Student: The target is the retrovirus-related Pol polyprotein from transposon TNT 1-94, from Trichinella.

Target sequence: MDFKLQVDKLESASNWSRWKRQIQLVLRHHAVLEVATGKKVAPMAPPAGSNAENLKKHEEALKAFEKEDTLAQLILVSSMNDANVELTATSKSSAEIWQKLTAMSY

Starting minibinder: MSPALRALVDRLASNLTRFIGSDIRDYEETKAELASGNAGDPEALGRRAESIAANIVSLIEALAGFGELGRRLEASARQ

All structures and effects here come from comparing computed models, with nothing measured experimentally.

The first step is R72I. On binder helix 2, R72 forms a salt bridge with target D82, hydrogen-bonds to the target backbone at S78 and M80, and lies against the target's like-charged K9. Would isoleucine be an upgrade for predicted binding?

Tutor: No, a predicted downgrade, so the starting design remains the current lead. The variant has no reliable placement on the target. Isoleucine cannot supply arginine's charge or side-chain hydrogen bonds, which probably outweighs any relief from repulsion.

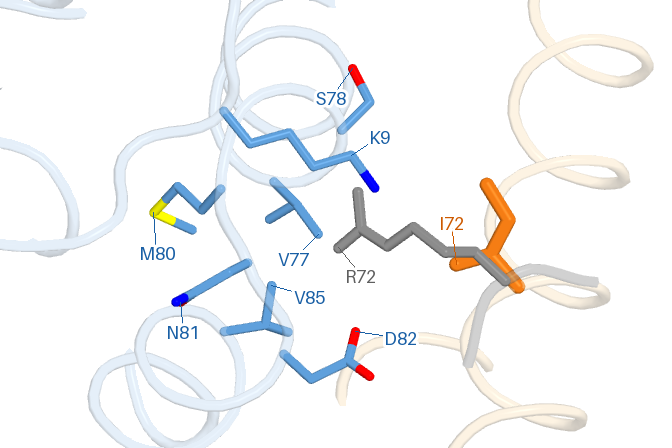
R72I near target K9, S78, M80 and D82, with the old side chain gray, the new one orange and target residues blue. Dashes in these pictures mark polar contacts in a single prediction; some don't hold up in repeat predictions, and the text doesn't count them.

Student: On binder helix 1, F19 rests against target E66 and K67. Does F19R improve, impair or maintain predicted binding?

Tutor: It likely impairs it severely, and the model cannot settle on a bound arrangement. The ring may cover the hydrocarbon stems of those charged residues in a way that flexible, positive arginine cannot.

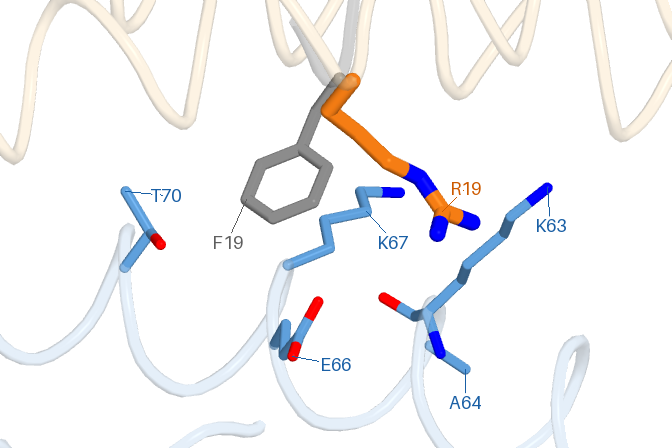
F19R beside target E66, K67 and T70.

Student: A62, on binder helix 2, only grazes target L74. Which direction does predicted binding move with A62Q?

Tutor: Sharply upward, and this becomes the current lead. Glutamine reaches target F3, L71 and L74, while binder F19 gains contact with target T70. The longer side chain probably fills space that alanine leaves empty over this hydrophobic patch.

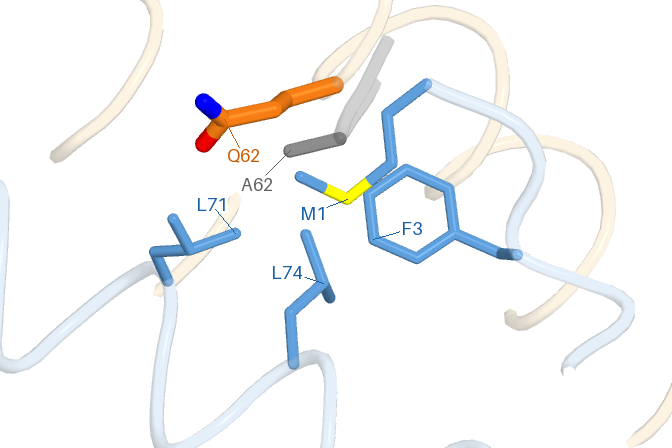
A62Q among target M1, F3, L71 and L74.

Student: Suppose someone swaps in S2T/Q62Y. Binder S2, in a loop, hydrogen-bonds to target E86, and Q62 covers the patch you just described. Is that an upgrade?

Tutor: No, a large predicted downgrade. T2 has no lasting contact, and Y62 meets target M1 and L71 but leaves F3 and L74, although binder L5 picks up target V85. The lost hydrogen bond, a poorly fitting ring or both could be responsible.

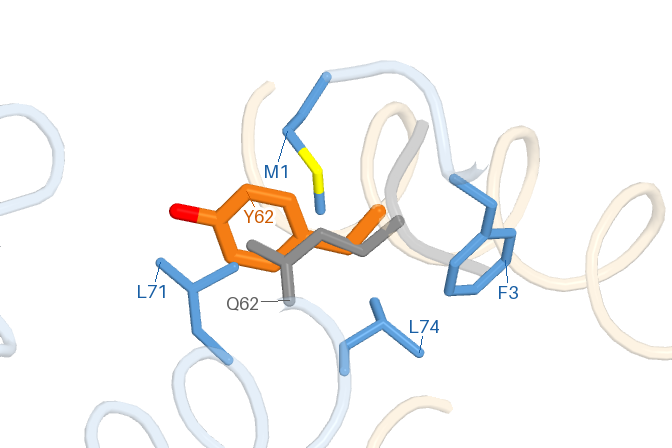
Q62Y with target M1, F3, L71 and L74.

Student: On binder helix 2, F66 lies against target L74 and E68 brushes target K4. What is your estimate for F66D/E68D?

Tutor: It likely impairs binding greatly, and no trustworthy complex emerges. Putting a carboxylate against leucine is a plausible cost, but the effects of the two substitutions cannot be separated.

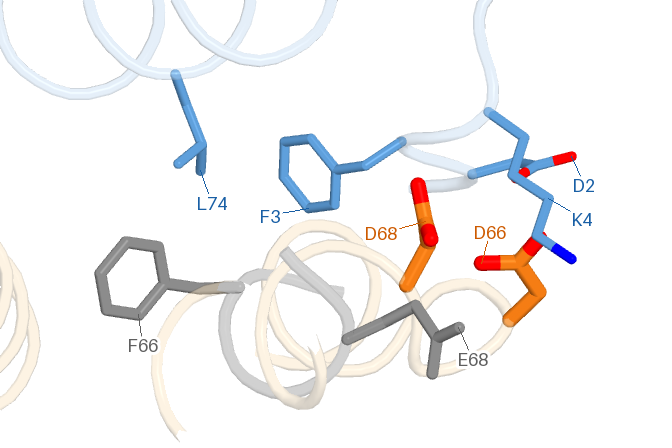
F66D/E68D overlaid on the earlier design's pose, near target D2, F3, K4 and L74.

Student: D23, on binder helix 1, has a salt bridge to target K67. Which way does D23K move things?

Tutor: Predicted binding goes steeply downward, with the binder's position left uncertain. Reversing the charge presumably turns attraction to that lysine into repulsion.

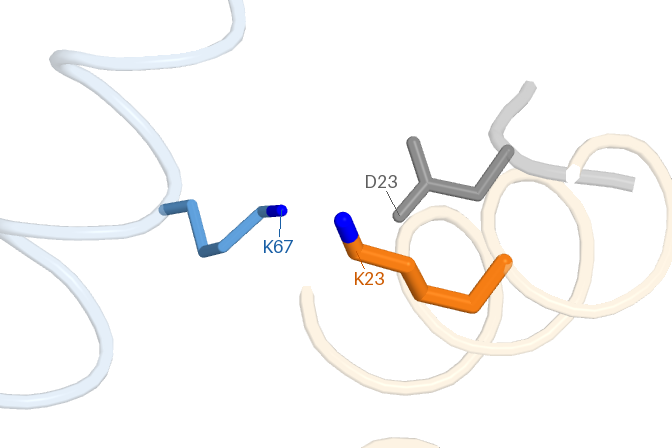
D23K beside target K67.

Student: N55, on binder helix 2, makes only glancing contact with the same lysine. Would N55T be an upgrade?

Tutor: No, more of a wash in the predictions, so it is not kept. Threonine also just skims target K67, apparently exchanging one marginal polar contact for another.

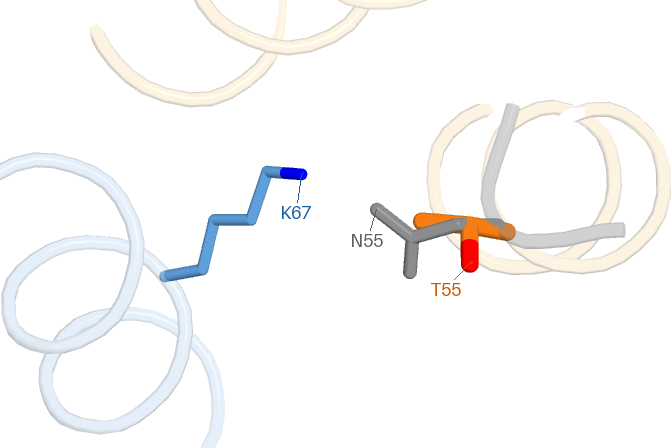
N55T beside target K67.

Student: Estimate the effect of R18Y/D23E on binder helix 1, where R18 forms a salt bridge with target E66, and D23 with target K67.

Tutor: It likely impairs binding badly. E23 keeps its bridge, but Y18 merely brushes target K63. Binder F19 also leaves target T70, and binder E61 loses a hydrogen bond to the target's M1 backbone. Losing the arginine's bridge may matter, though the longer acid could also shift the helix.

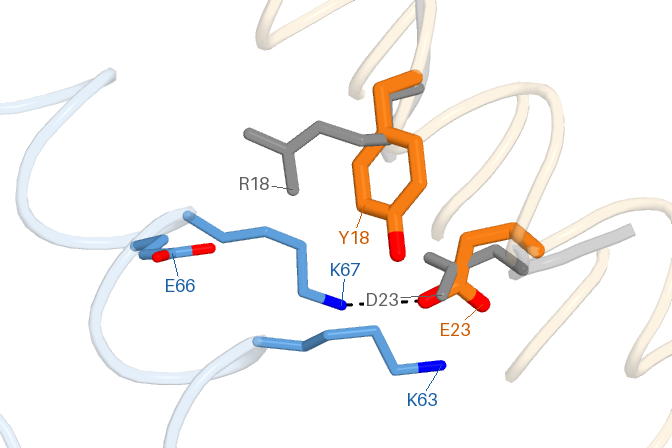
R18Y/D23E with target K63, E66 and K67.

Student: Binder A4, on helix 1, touches target A89, and binder N55 still skims target K67. Where does predicted binding go with A4W/N55S?

Tutor: Upward, and both join Q62 in the current lead. W4 spans target A89 and T90, and S55 hydrogen-bonds to target K67, although binder E61 loses its bond to target M1. Broader packing, the new hydrogen bond or both may explain the gain.

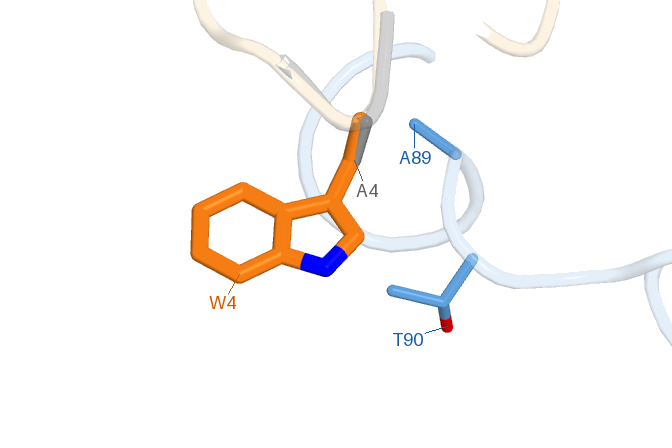
A4W beside target A89 and T90.

Student: Suppose R48H goes into binder helix 2, where R48 hardly reaches target E60. An upgrade?

Tutor: No, predicted binding is about the same, and R48 stays. Histidine makes no persistent contact, suggesting that this peripheral position contributes little.

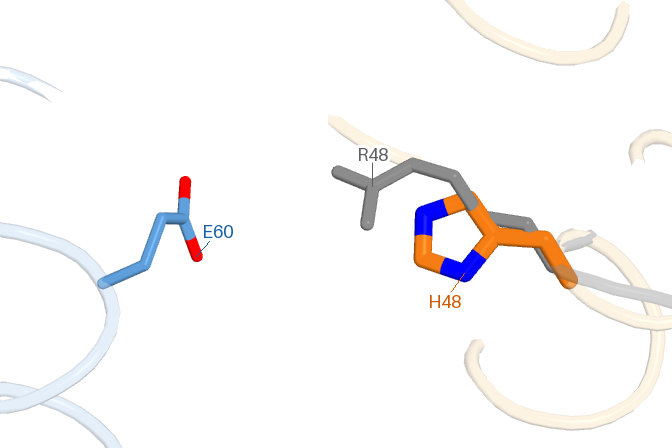
R48H near target E60.

Student: R11, on binder helix 1, hydrogen-bonds to target Q73 and the target's S91 backbone, and leans on target K92. Does R11E improve, impair or maintain predicted binding?

Tutor: It likely impairs it heavily. E11 holds no steady contact, and binder N15 loses its hydrogen bond to target T70. New contacts from binder L8, E61 and L73 do not compensate. Glutamate is shorter and cannot donate hydrogen bonds as arginine does, which probably explains why even a nearby lysine does not make it suitable.

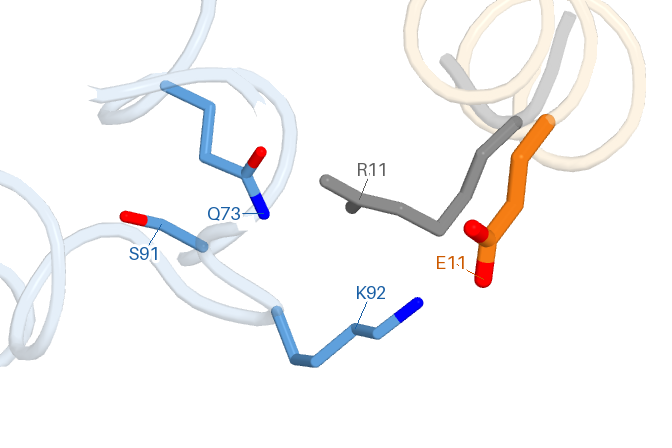
R11E with target Q73, S91 and K92.

Student: L8, on binder helix 1, lightly touches target Q73, V77, V85 and A89. L73, on binder helix 2, sits against target V85. Which direction with L8M/L73H?

Tutor: Downward, in the prediction. M8 rests on target A89, and H73 trades target V85 for packing and a hydrogen bond with target D82. Binder R72 loses its bond to target M80, and binder S76 its packing against target D82. Histidine may disturb that polar network, though methionine could share the blame.

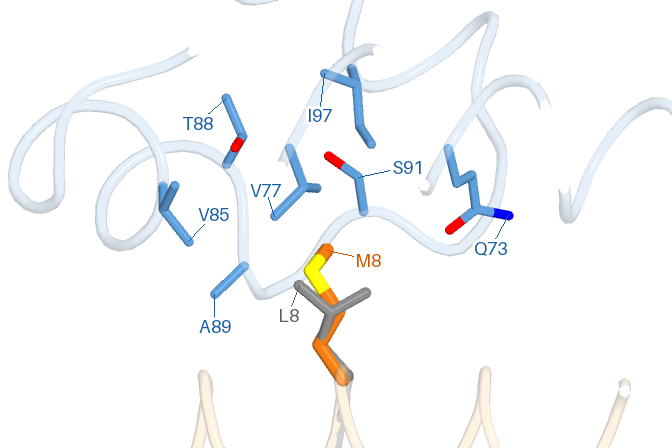
L8M among target Q73, V77, V85 and A89.

Student: In the current lead, binder R72 pairs with target D82 and bonds to the target's M80 backbone, close to target K9. Would R72S be an upgrade?

Tutor: No, a downgrade in modelled binding. Serine has no stable contact, and binder L69, L73 and S76 lose interactions with target V77, V85 and D82, respectively, though binder L12 gains target L74. With isoleucine also faring worse, this site seems to need arginine's reach and charge.

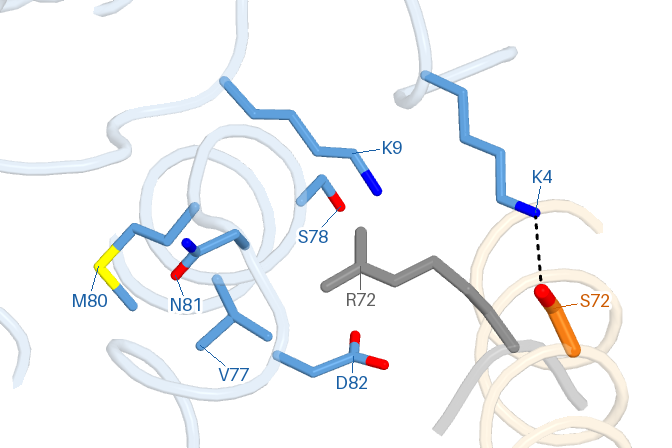
R72S near target K9, S78, M80 and D82.

Student: Binder F66 still lies against target L74. What is your estimate for F66V?

Tutor: It likely improves binding, and V66 enters the current lead. Valine keeps the contact with target L74. Binder L5 gains target V85 and binder L73 gains target D82, while binder L69 and S76 lose packing on target V77 and D82. A smaller hydrophobic residue may let the helices settle better, but these mixed changes give no clear explanation.

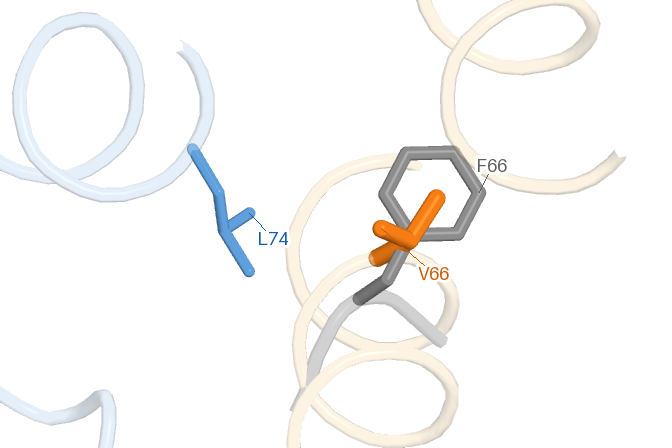
F66V beside target L74.

Student: Binder L8 remains loosely against target Q73, V77, V85 and A89. E61, on binder helix 2, now touches target M1 and hydrogen-bonds to its backbone. Where does L8F/E61A move predicted binding?

Tutor: Nowhere; it stays flat, and neither is kept. F8 nestles against target V77, A89 and I97, while A61 only grazes target M1 and F3. Binder R72 loses its packing with target K9 and its bond to target S78. Gains and losses may cancel.

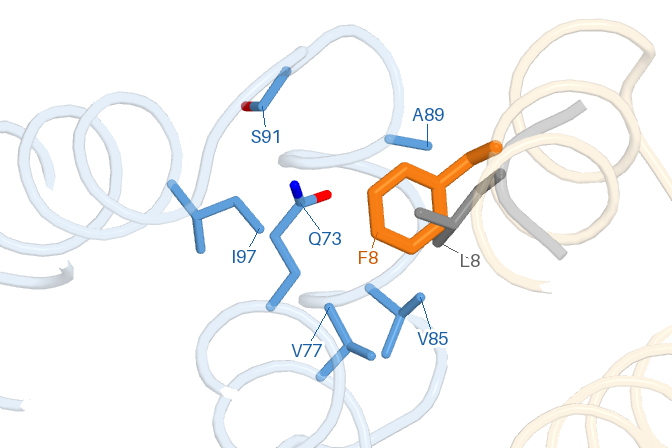
L8F among target V77, V85, A89 and I97.

Student: Suppose someone makes Q62L/L69D on binder helix 2. Q62 covers target F3, L71 and L74, and L69 just reaches target V77. Is that an upgrade?

Tutor: No, a major predicted downgrade. L62 retains only target F3, and D69 finds no steady partner. Binder S2 and L5 also let go of target E86, and L5 of target V85. Branched leucine may fit the patch less well, and an acid may be unwelcome near valine, but neither effect is isolated.

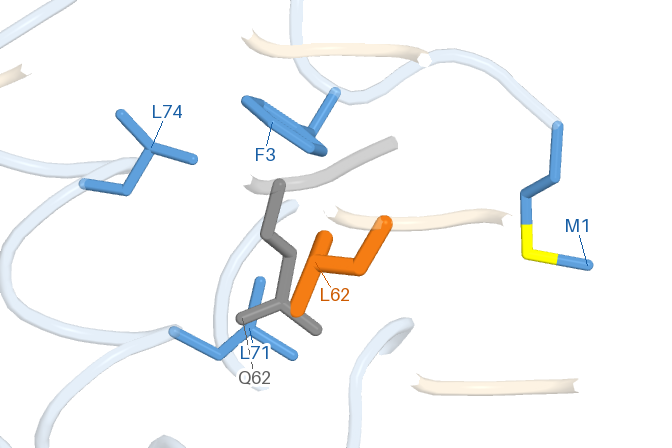
Q62L with target M1, F3, L71 and L74.

Student: Estimate the effect of E61D/L69I, given binder E61's packing and backbone bond with target M1, and binder L69's faint contact with target V77.

Tutor: It likely maintains binding, so the current lead stands. D61 keeps target M1 and adds a bond to the target's D2 backbone. I69 meets target V77 and S78, and binder L8 also gains V77, but binder R72 loses its bond to target S78. These conservative substitutions seem tolerated, with no evident benefit from the added contacts.

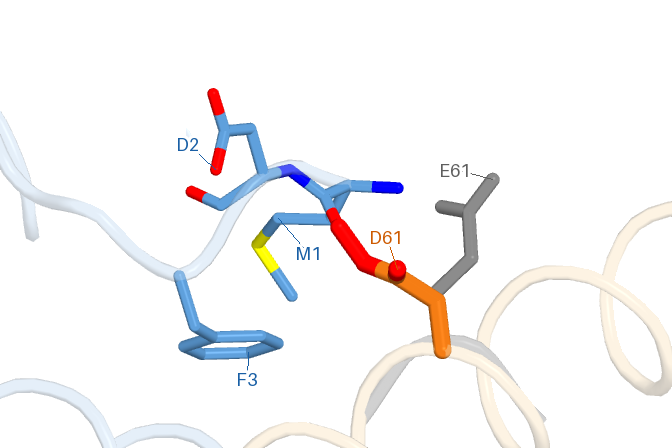
E61D beside target M1, D2 and F3.

Student: Binder D23 now forms salt bridges with target K63 and K67. Which direction does predicted binding take with D23W?

Tutor: Far downward. Tryptophan loses the bridges and scarcely touches target K67. Together with D23K, this suggests that the lysines need a negative partner, which bulk cannot replace.

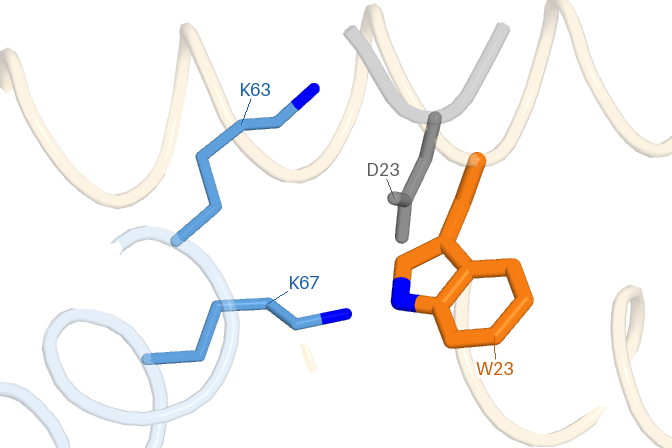
D23W beside target K63 and K67.

Student: Which design ranks best overall?

Tutor: The one carrying A4W/N55S/A62Q/F66V. It is predicted to bind far better than the start, with a confidently modelled interface.

Its sequence: MSPWLRALVDRLASNLTRFIGSDIRDYEETKAELASGNAGDPEALGRRAESIAASIVSLIEQLAGVGELGRRLEASARQ

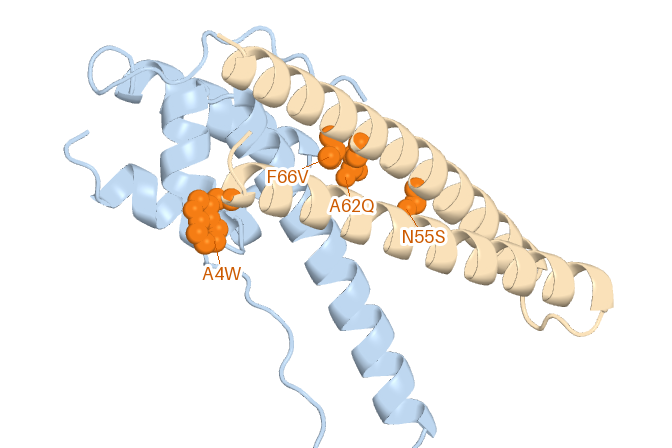
The whole final complex, with the target pale blue, the binder pale orange and side chains that differ from the start as orange spheres.

Student: What does this target want from a binder?

Tutor: The predictions favor matched charges around closely fitted packing. On binder helix 1, that means aspartate at 23 facing target K63 and K67, phenylalanine at 19 across target E66, K67 and T70, and arginine at 11 reaching target Q73 and S91. Binder R18 opposite target E66 also looks worth keeping, though it changes only in a pair.

On binder helix 2, they favor glutamine at 62 over target F3, L71 and L74, a compact hydrophobic residue such as valine at 66, and arginine at 72 for target D82 and the nearby backbone. Binder W4 and S55 are favored together, while position 48 and conservative substitutions at 61 and 69 appear forgiving.

The predictions argue against reversing the charge at binder 11 or 23, removing it at 23 or 72, and putting arginine at 19. Less certainly, since the evidence comes from paired substitutions, they disfavor acids at 66 and 69, and tyrosine or leucine at 62.